Engineer: The binder covers a patch of helices, loops and strand residues on Cys-tRNA(Pro)/Cys-tRNA(Cys) deacylase, where hydrophobic side chains lie among polar and positively charged ones.

The target sequence is MKNPVTPAIRWLKAQKAEYSEHPYEYEEHGGTSVSARELGVAEHQVVKTLMFCEGPKVVVMLMHGDLQVSARELARQAGLRSLEPCSREQAEKASGYQVGGISPFAQRKSWPVFAEASIRDLSKLYINGGKRGFLVGMTPATLESLLQPQWVTVKREK

The starting design, an 84-residue minibinder, is DEEEELERMAKEHEAWFAMKKLLREKYGPRVLVLSAEPIPPESGDPNIVVLRLEMQDANGKTYYFRFEYNAKTDTYTLVEVPKQ

Modelled complex:
């Protein structure tokens, strides 16, 4: 079998979601620039799944691969006092995935999901399918129907 | 089996949608569902989904609920519960 069967894939199948599967050669520390190169797409179309924490509270943030998140602004728009990137241990426990392979689909619990509003402007996006070296492709409309994220503008200014 | 698990996942997602709609109706559009997870129904009925959830309202107050959803009849109950 060439493509992995992850919790995300089983869940996407259960929802009868329209998506495509995109394996690629994973590189430690490569980030979304590597996956974008390997898929032949713009890094802006690759969507990161970032885990933010305030103590035991978890927030999932979806952001373009070439942009970064203002944790302060995300906390403000989420109605939380503060947020910081979860530690590796926190992120893996909350999501149920390994870092570098964190999918927003079928995580350990249904955490609140926020997404950068400009993601809606993409014709197609690529987001982790639940394993290192594995993305799934879908439209923003499909992503919205699956996750109902809260749309925010929290990209960090340079 | 595989088909039964897929149907269970689909019913859980239906319950999650119904839950979010209900909470927004009762507590306003700015509520934040901090977490939600399915737990086994006491009856064992495959059409029943039970979600245990933590919610924060617009004023920052935290609630804990048990949400029970009948996927066959599209009906539900919502009960406030102690923190687990």
């Amino acid at each position: 079998m060439k493509n992995p069967v992850t919790p995300a894939i089983r869940w996407l199948k259960a929802q009868k979601a329209e998506y495509s599967e995109h394996p690629y050669e994973y590189e430690e520390h490569g980030g979304t620039s590597v996956s974008a190169r390997e898929l032949g797409v713009a890094e802006h179309q690759v969507v990161k799944t970032l885990m933010f924490c305030e103590g035991p509270k978890v927030v999932v943030m979806l952001m373009h691969g070439d942009l970064q998140v203002s944790a302060r602004e995300l906390a403000r728009q989420a109605g939380l006092r503060s947020l910081e990137p979860c530690s590796r241990e926190q992120a893996e426990k909350a999501s149920g995935y390994q870092v570098g392979g964190i999918s927003p689909f079928a995580q350990r619990k249904s955490w609140p999901v926020f997404a950068e509003a400009s993601i809606r402007d993409l014709s197609k996006l690529y987001i982790n399918g639940g394993k290192r070296g594995f993305l799934v492709g879908m439209t923003p409309a499909t992503l919205e129907s699956l996750l109902q994220p809260q749309w925010v503008t929290v990209k960090r200014e340079k | 089996d595989e088909e039964e698990e897929l149907e269970r996942m689909a019913k859980e997602h239906e319950a999650w949608f119904a839950m979010k709609k209900l909470l927004r109706e009762k507590y306003g559009p700015r509520v934040l569902v901090l977490s939600a997870e399915p737990i086994p129904p006491e009856s064992g009925d495959p059409n029943i989904v039970v979600l245990r959830l933590e919610m924060q309202d617009a004023n920052g107050k935290t609630y804990y609920f048990r949400f029970e959803y009948n996927a066959k009849t599209d009906t539900y109950t919502l009960v406030e519960v102690p923190k687990q």

How do they meet?

Analyst: All structures and binding effects here are computed predictions, not measurements. The binder's first helix lies against target R10, W11, A14, Q15 and L146 to Q148. Its first strand runs past target K109 to F114, making a backbone hydrogen bond with S110.

Engineer: Trial 1 makes the binder substitutions F17->L and S35->A. What happens?

Analyst: F17, in the helix, rests against target Q148, and S35, in the first strand, against target W111. Predicted affinity falls sharply. The variant has no reliable modelled pose, so contacts cannot explain the loss or assign it to either substitution. The start remains the incumbent, the best design so far.

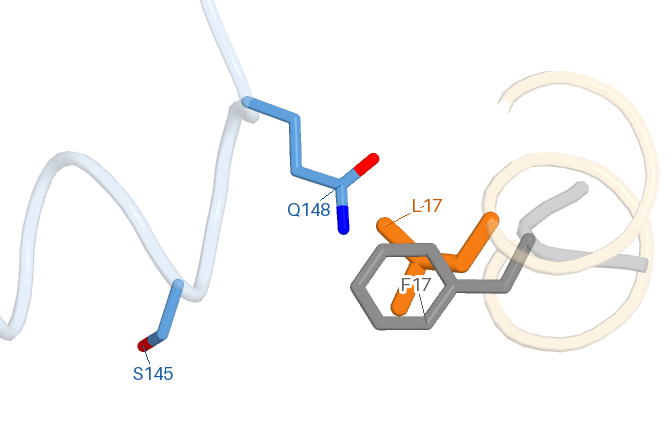
F17->L near target S145 and Q148, with the old side chain gray, the new one orange and target residues blue. Throughout, dashed lines are the polar contacts of just the one model drawn; a bond that most other predictions lack is treated as absent in the text.

Engineer: Trial 2 tries L6->M and W16->L, both in the helix.

Analyst: L6 touches target A14, while W16 covers target L147 and Q148. Predicted affinity rises, and this becomes the incumbent. M6 reaches target K13 as well as A14, and L16 meets target S110. Binder F17 gains a backbone hydrogen bond to target Q148, though binder S35 leaves target W111. Flexible methionine and smaller leucine may let the helix settle better, but their contributions are not separable.

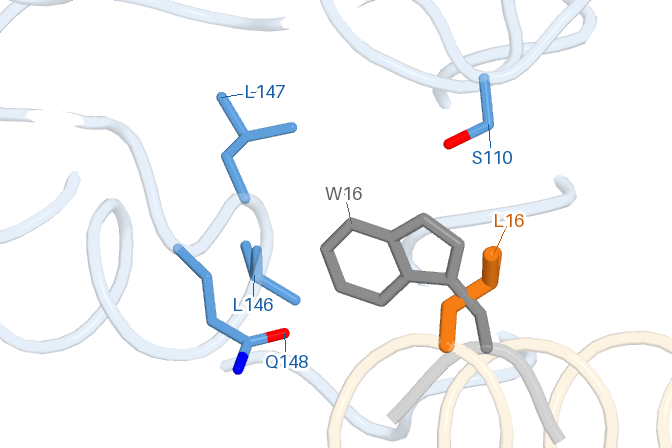
W16->L with target S110, L146, L147 and Q148.

Engineer: What about trial 3, F17->L with Y63->R?

Analyst: F17 lies against target Q148 and hydrogen-bonds to it; Y63, in the third strand, has no lasting target contact. The variant is a better predicted binder, so both substitutions carry forward. L17 still touches Q148 without the bond, and R63 makes no steady contact. Binder L34, S35 and E37 gain packing against target K57, W111 and K109, respectively, suggesting a better seated strand. This casts suspicion on S35->A in trial 1, although the background differs.

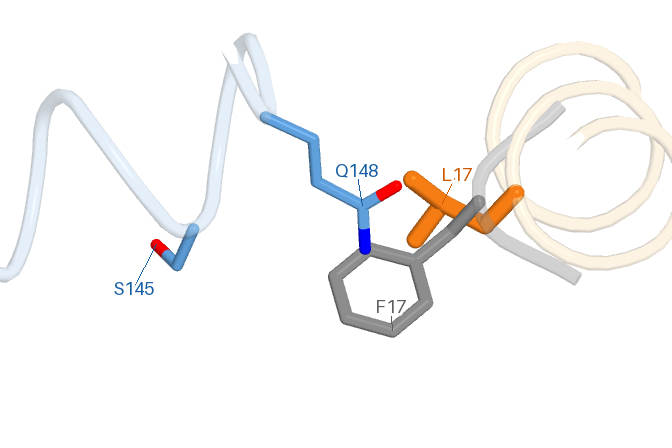
F17->L beside target S145 and Q148.

Engineer: Trial 4 pairs A10->N with S35->T.

Analyst: A10, in the helix, grazes target A14 and Q15, and S35 sits against target W111. Predicted affinity is much lower, and the incumbent stays. Binder N10 and H13 gain hydrogen bonds to target Q15, and T35 still meets W111. However, the strand loses its backbone bond to target S110 and its salt bridge to target K109, which probably outweighs those gains.

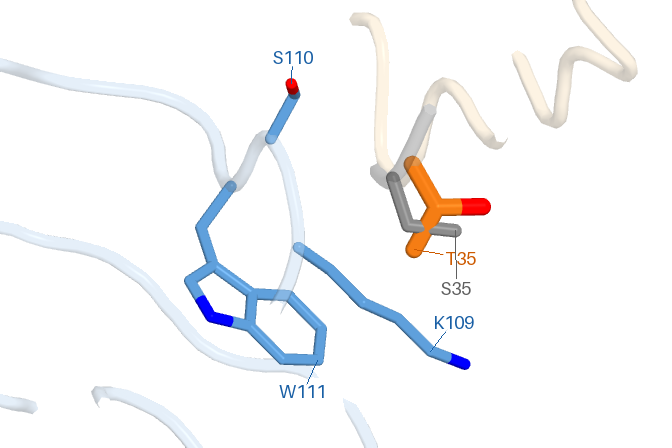
S35->T with target K109, S110 and W111.

Engineer: How do L16->N and L34->I fare in trial 5?

Analyst: L16 contacts target S110, and L34 contacts target K57. The pair is predicted to be very harmful. N16 hydrogen-bonds to S110 and I34 keeps K57, but binder E37 loses its packing against target K109. The new bond may not repay the cost of stripping water from asparagine, or isoleucine's branching may shift the strand.

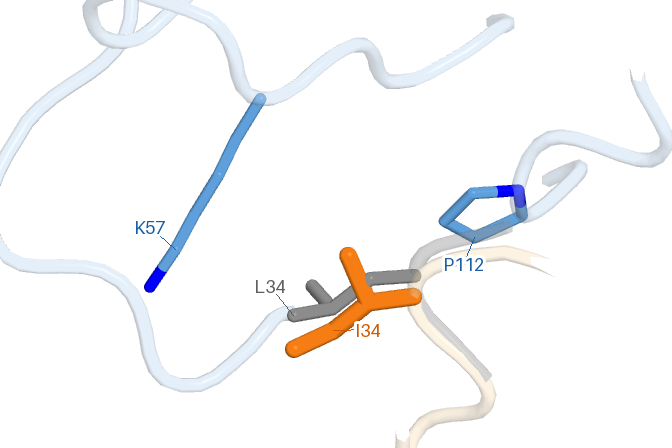
L34->I near target K57 and P112.

Engineer: Trial 6 has M9->I and Q56->E.

Analyst: M9, in the helix, spans target R10, W11 and A14. Q56, in the second strand, hydrogen-bonds to target K57 and the backbone of target G79. Predicted affinity decreases greatly. E56 forms a salt bridge with K57, but I9 no longer reaches R10, and binder L32 loses target L80 and F114. The charge pair apparently cannot make up for the lost packing.

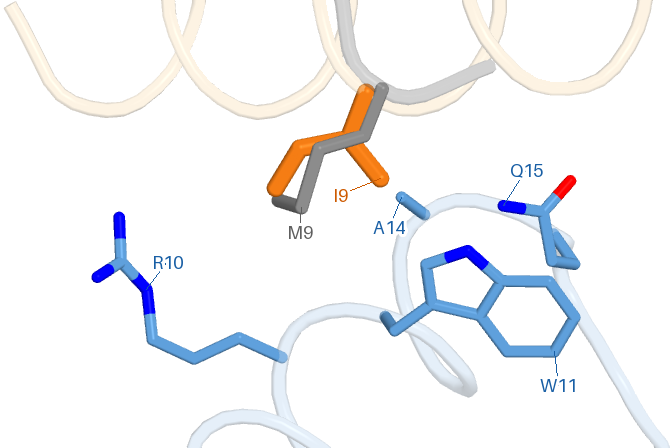
M9->I with target R10, W11, A14 and Q15.

Engineer: And trial 7, with L32->S and S35->H in the first strand?

Analyst: L32 nestles among target L80, P112 and F114, while S35 touches target W111. This is a far poorer predicted binder, with no dependable pose to inspect. Serine would plausibly leave the hydrophobic patch uncovered, and histidine might crowd W111.

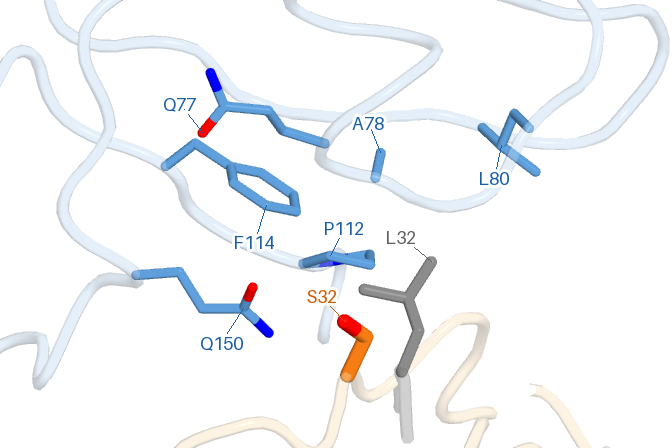
L32->S with nearby target residues including L80, P112 and F114.

Engineer: Trial 8 combines V33->W and S35->T.

Analyst: V33 only brushes target P112, and S35 meets target W111. Predicted affinity falls, though less steeply than in trial 7. W33 reaches target K57, W111 and P112 and hydrogen-bonds to the backbone of target V58. T35 keeps W111 and bonds to the backbone of target S110. Yet binder L32 trades target L80, P112 and F114 for G79, so the added contacts may come at the expense of a more valuable one.

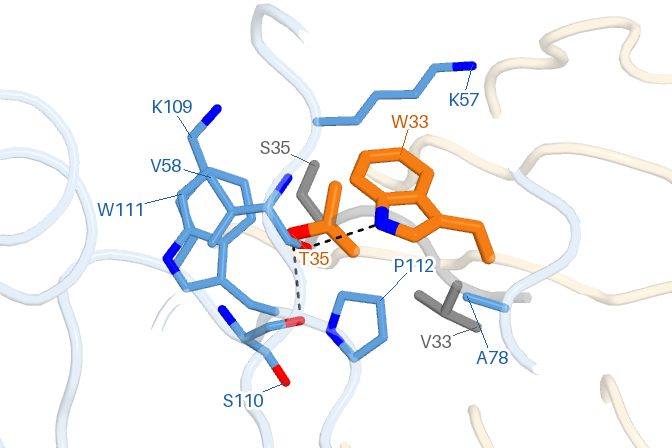
V33->W and S35->T near target K57, V58, S110, W111 and P112, with the old binder laid onto the new pose.

Engineer: What do L34->V and A36->R do in trial 9?

Analyst: L34 leans on target K57, and A36 pairs its backbone with that of target S110. Predicted affinity is far lower. No trustworthy pose emerges, so it is only a guess that the long arginine disturbs this pairing or that valine fits K57 poorly.

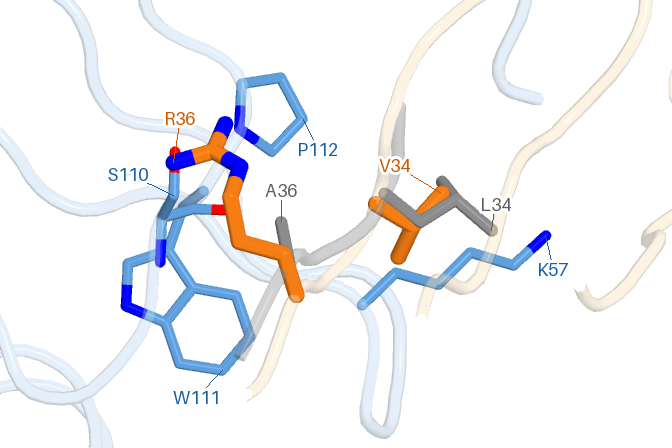
A36->R and L34->V near target K57, S110, W111 and P112, with the variant laid onto the earlier design's pose.

Engineer: Trial 10 brings A36->S and Q56->L.

Analyst: A36 makes that backbone bond to target S110, and Q56 hydrogen-bonds to target K57 and G79. Predicted affinity increases, making this the incumbent. S36 preserves the backbone bond, while L56 gives up both of glutamine's bonds and only skims target G79 and L80. The contacts do not explain the gain, but they suggest those two bonds are dispensable.

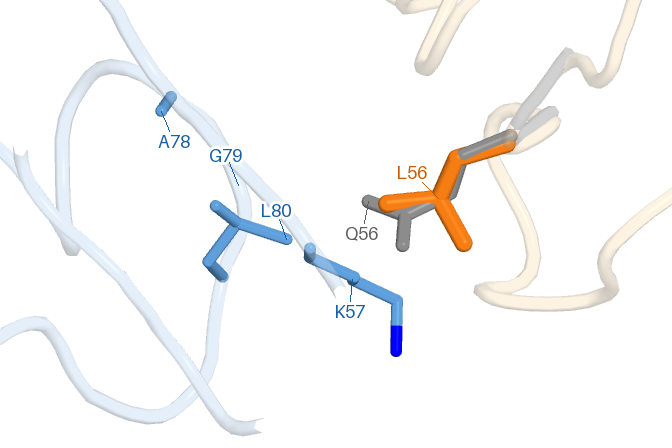
Q56->L with target K57, A78, G79 and L80.

Engineer: Trial 11 then makes L32->M and L56->I.

Analyst: In the incumbent, L32 rests on target P112 and F114, and L56 lightly touches target G79 and L80. The result is a much poorer predicted binder. M32 keeps both partners and I56 grazes L80, but binder E37 loses its salt bridge with target K109. Small changes of shape may be enough to shift the strand.

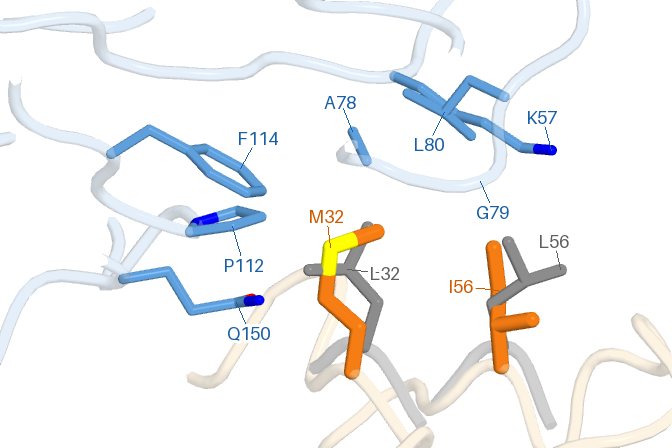
L32->M and L56->I near target G79, L80, P112 and F114.

Engineer: How does trial 12 go, with M6->D and S36->A?

Analyst: M6 lies along target K13 and A14, and S36 bonds to the backbone of target S110. Predicted affinity falls steeply. D6 gains a salt bridge with target R10 and keeps A14 but loses K13; A36 retains the backbone bond. Since earlier incumbents carry A36, the short, charged aspartate is the likelier cause, though it is not tested alone.

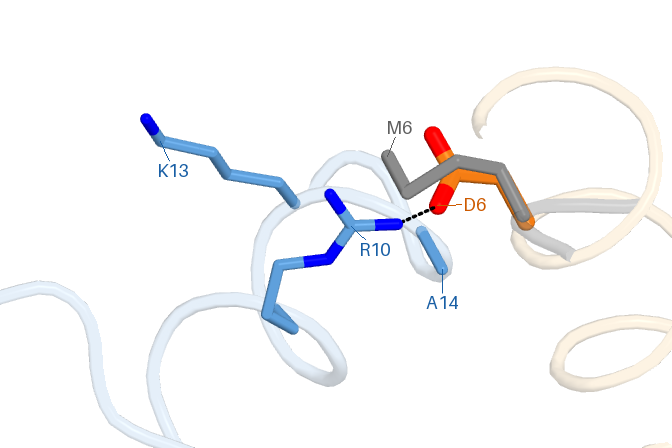
M6->D beside target R10, K13 and A14.

Engineer: Trial 13 tests L32->F with L34->M.

Analyst: L32 covers target P112 and F114, and L34 meets target K57. Together the substitutions are predicted to be strongly harmful. F32 and M34 keep the same partners, so the contacts offer no explanation. Leucine's shape may matter at one or both sites, beyond its being hydrophobic.

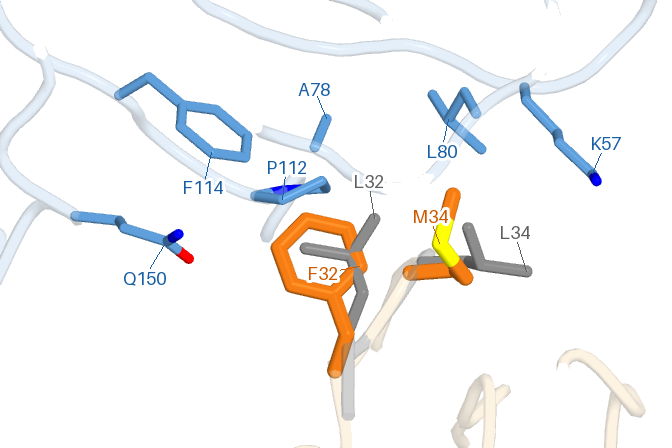
L32->F and L34->M near target K57, L80, P112 and F114.

Engineer: What comes of H13->W and V31->G in trial 14?

Analyst: H13, in the helix, touches target W11 and Q15 and hydrogen-bonds to the backbone of target L146. V31, in a loop, has no stable target contact. Predicted affinity decreases sharply. W13 contacts all three partners but lacks the bond, and G31 makes no steady contact. Either the missing bond or a looser loop could be responsible.

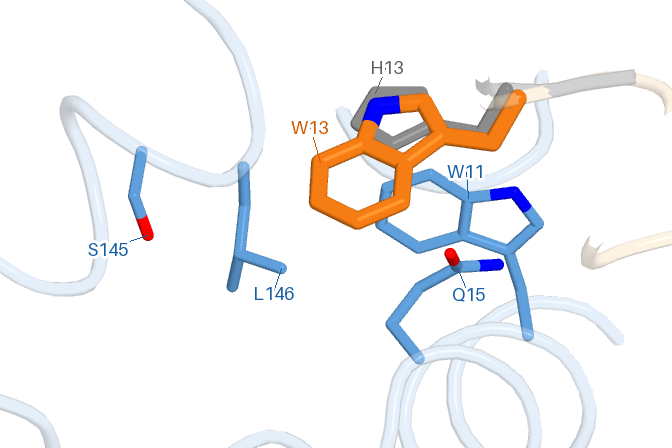
H13->W with target W11, Q15, S145 and L146.

Engineer: Trial 15 pairs H13->W with V31->A.

Analyst: Again H13 starts against target W11, Q15 and L146, and V31 has no regular partner. Predicted affinity is much lower here too. W13 also reaches target L147, still without the hydrogen bond, and A31 gains no steady contact. Glycine's flexibility cannot explain both results, which points toward tryptophan, although both variants also lose V31.

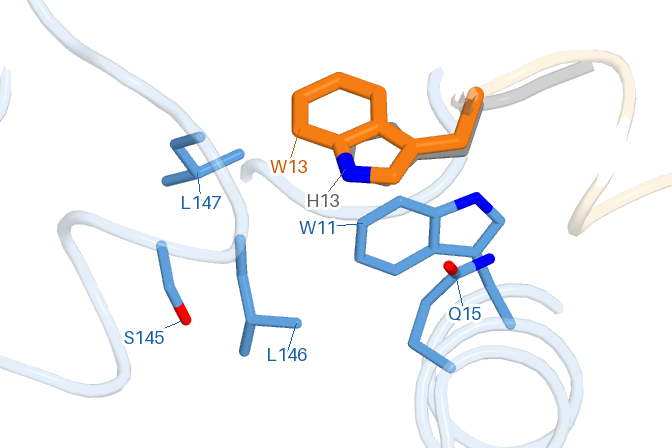
H13->W with target W11, Q15, S145, L146 and L147.

Engineer: Trial 16 makes L34->A and S36->D.

Analyst: L34 lies against target K57, and S36 pairs with the backbone of target S110. The variant is a far poorer predicted binder. A34 loses K57 and only grazes target S110 to P112. D36 takes over the salt bridge to target K109 from binder E37, while binder S35 takes over the S110 bond and leaves target W111. The strand seems to slip into a less favorable alignment.

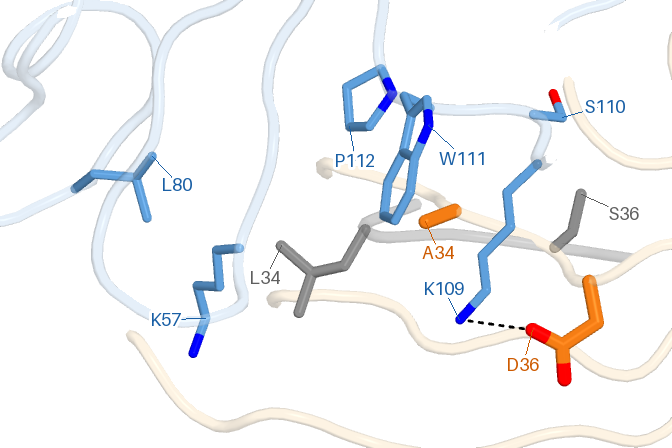
L34->A and S36->D near target K57, K109, S110, W111 and P112.

Engineer: What about M6->W and H13->V in trial 17?

Analyst: M6 touches target K13 and A14, and H13 engages target W11, Q15 and L146. Predicted affinity falls a long way, and the incumbent stands. There is no reliable pose to interpret. Valine cannot make histidine's side-chain hydrogen bond, and tryptophan may be too bulky at position 6, but either cause is conjecture.

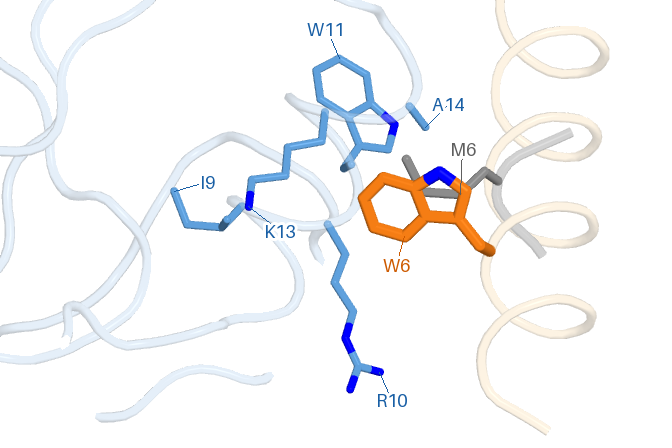
M6->W with target I9, R10, W11, K13 and A14.

Engineer: Which design is best overall?

Analyst: The incumbent from trial 10, whose predicted affinity is far higher than the start's and whose interface is modelled with confidence. It carries L6->M, W16->L, F17->L, A36->S, Q56->L and Y63->R.

Its sequence is DEEEEMERMAKEHEALLAMKKLLREKYGPRVLVLSSEPIPPESGDPNIVVLRLEMLDANGKTRYFRFEYNAKTDTYTLVEVPKQ

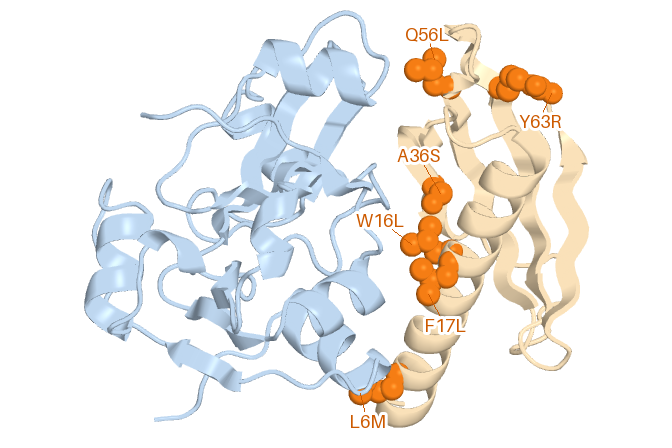
The whole final complex, with the target pale blue, the binder pale orange and side chains that differ from the start as orange spheres.

Engineer: So what does this target want from a binder?

Analyst: The substitutions come in pairs, so preferences at single positions are inferences. In the helix, the predictions favor flexible methionines at 6 and 9 over target R10 to A14, with binder E5 forming a salt bridge to R10. They favor histidine at 13, which both packs and bonds to the backbone of target L146, and leucines at 16 and 17 against target S110 and Q148.

In the first strand, they favor leucine at 32 on target P112 and F114, leucine at 34 on target K57, and serine at 35 beside target W111. Position 36 suits a small, neutral residue whose backbone pairs with target S110, leaving binder E37 to meet target K109. Nearby, leucine serves at 56 without hydrogen bonds.

They disfavor polar replacements for the packing residues, extra bulk at 13, and changes that shift the strand. A new hydrogen bond or salt bridge is a poor trade when it costs that packing or alignment.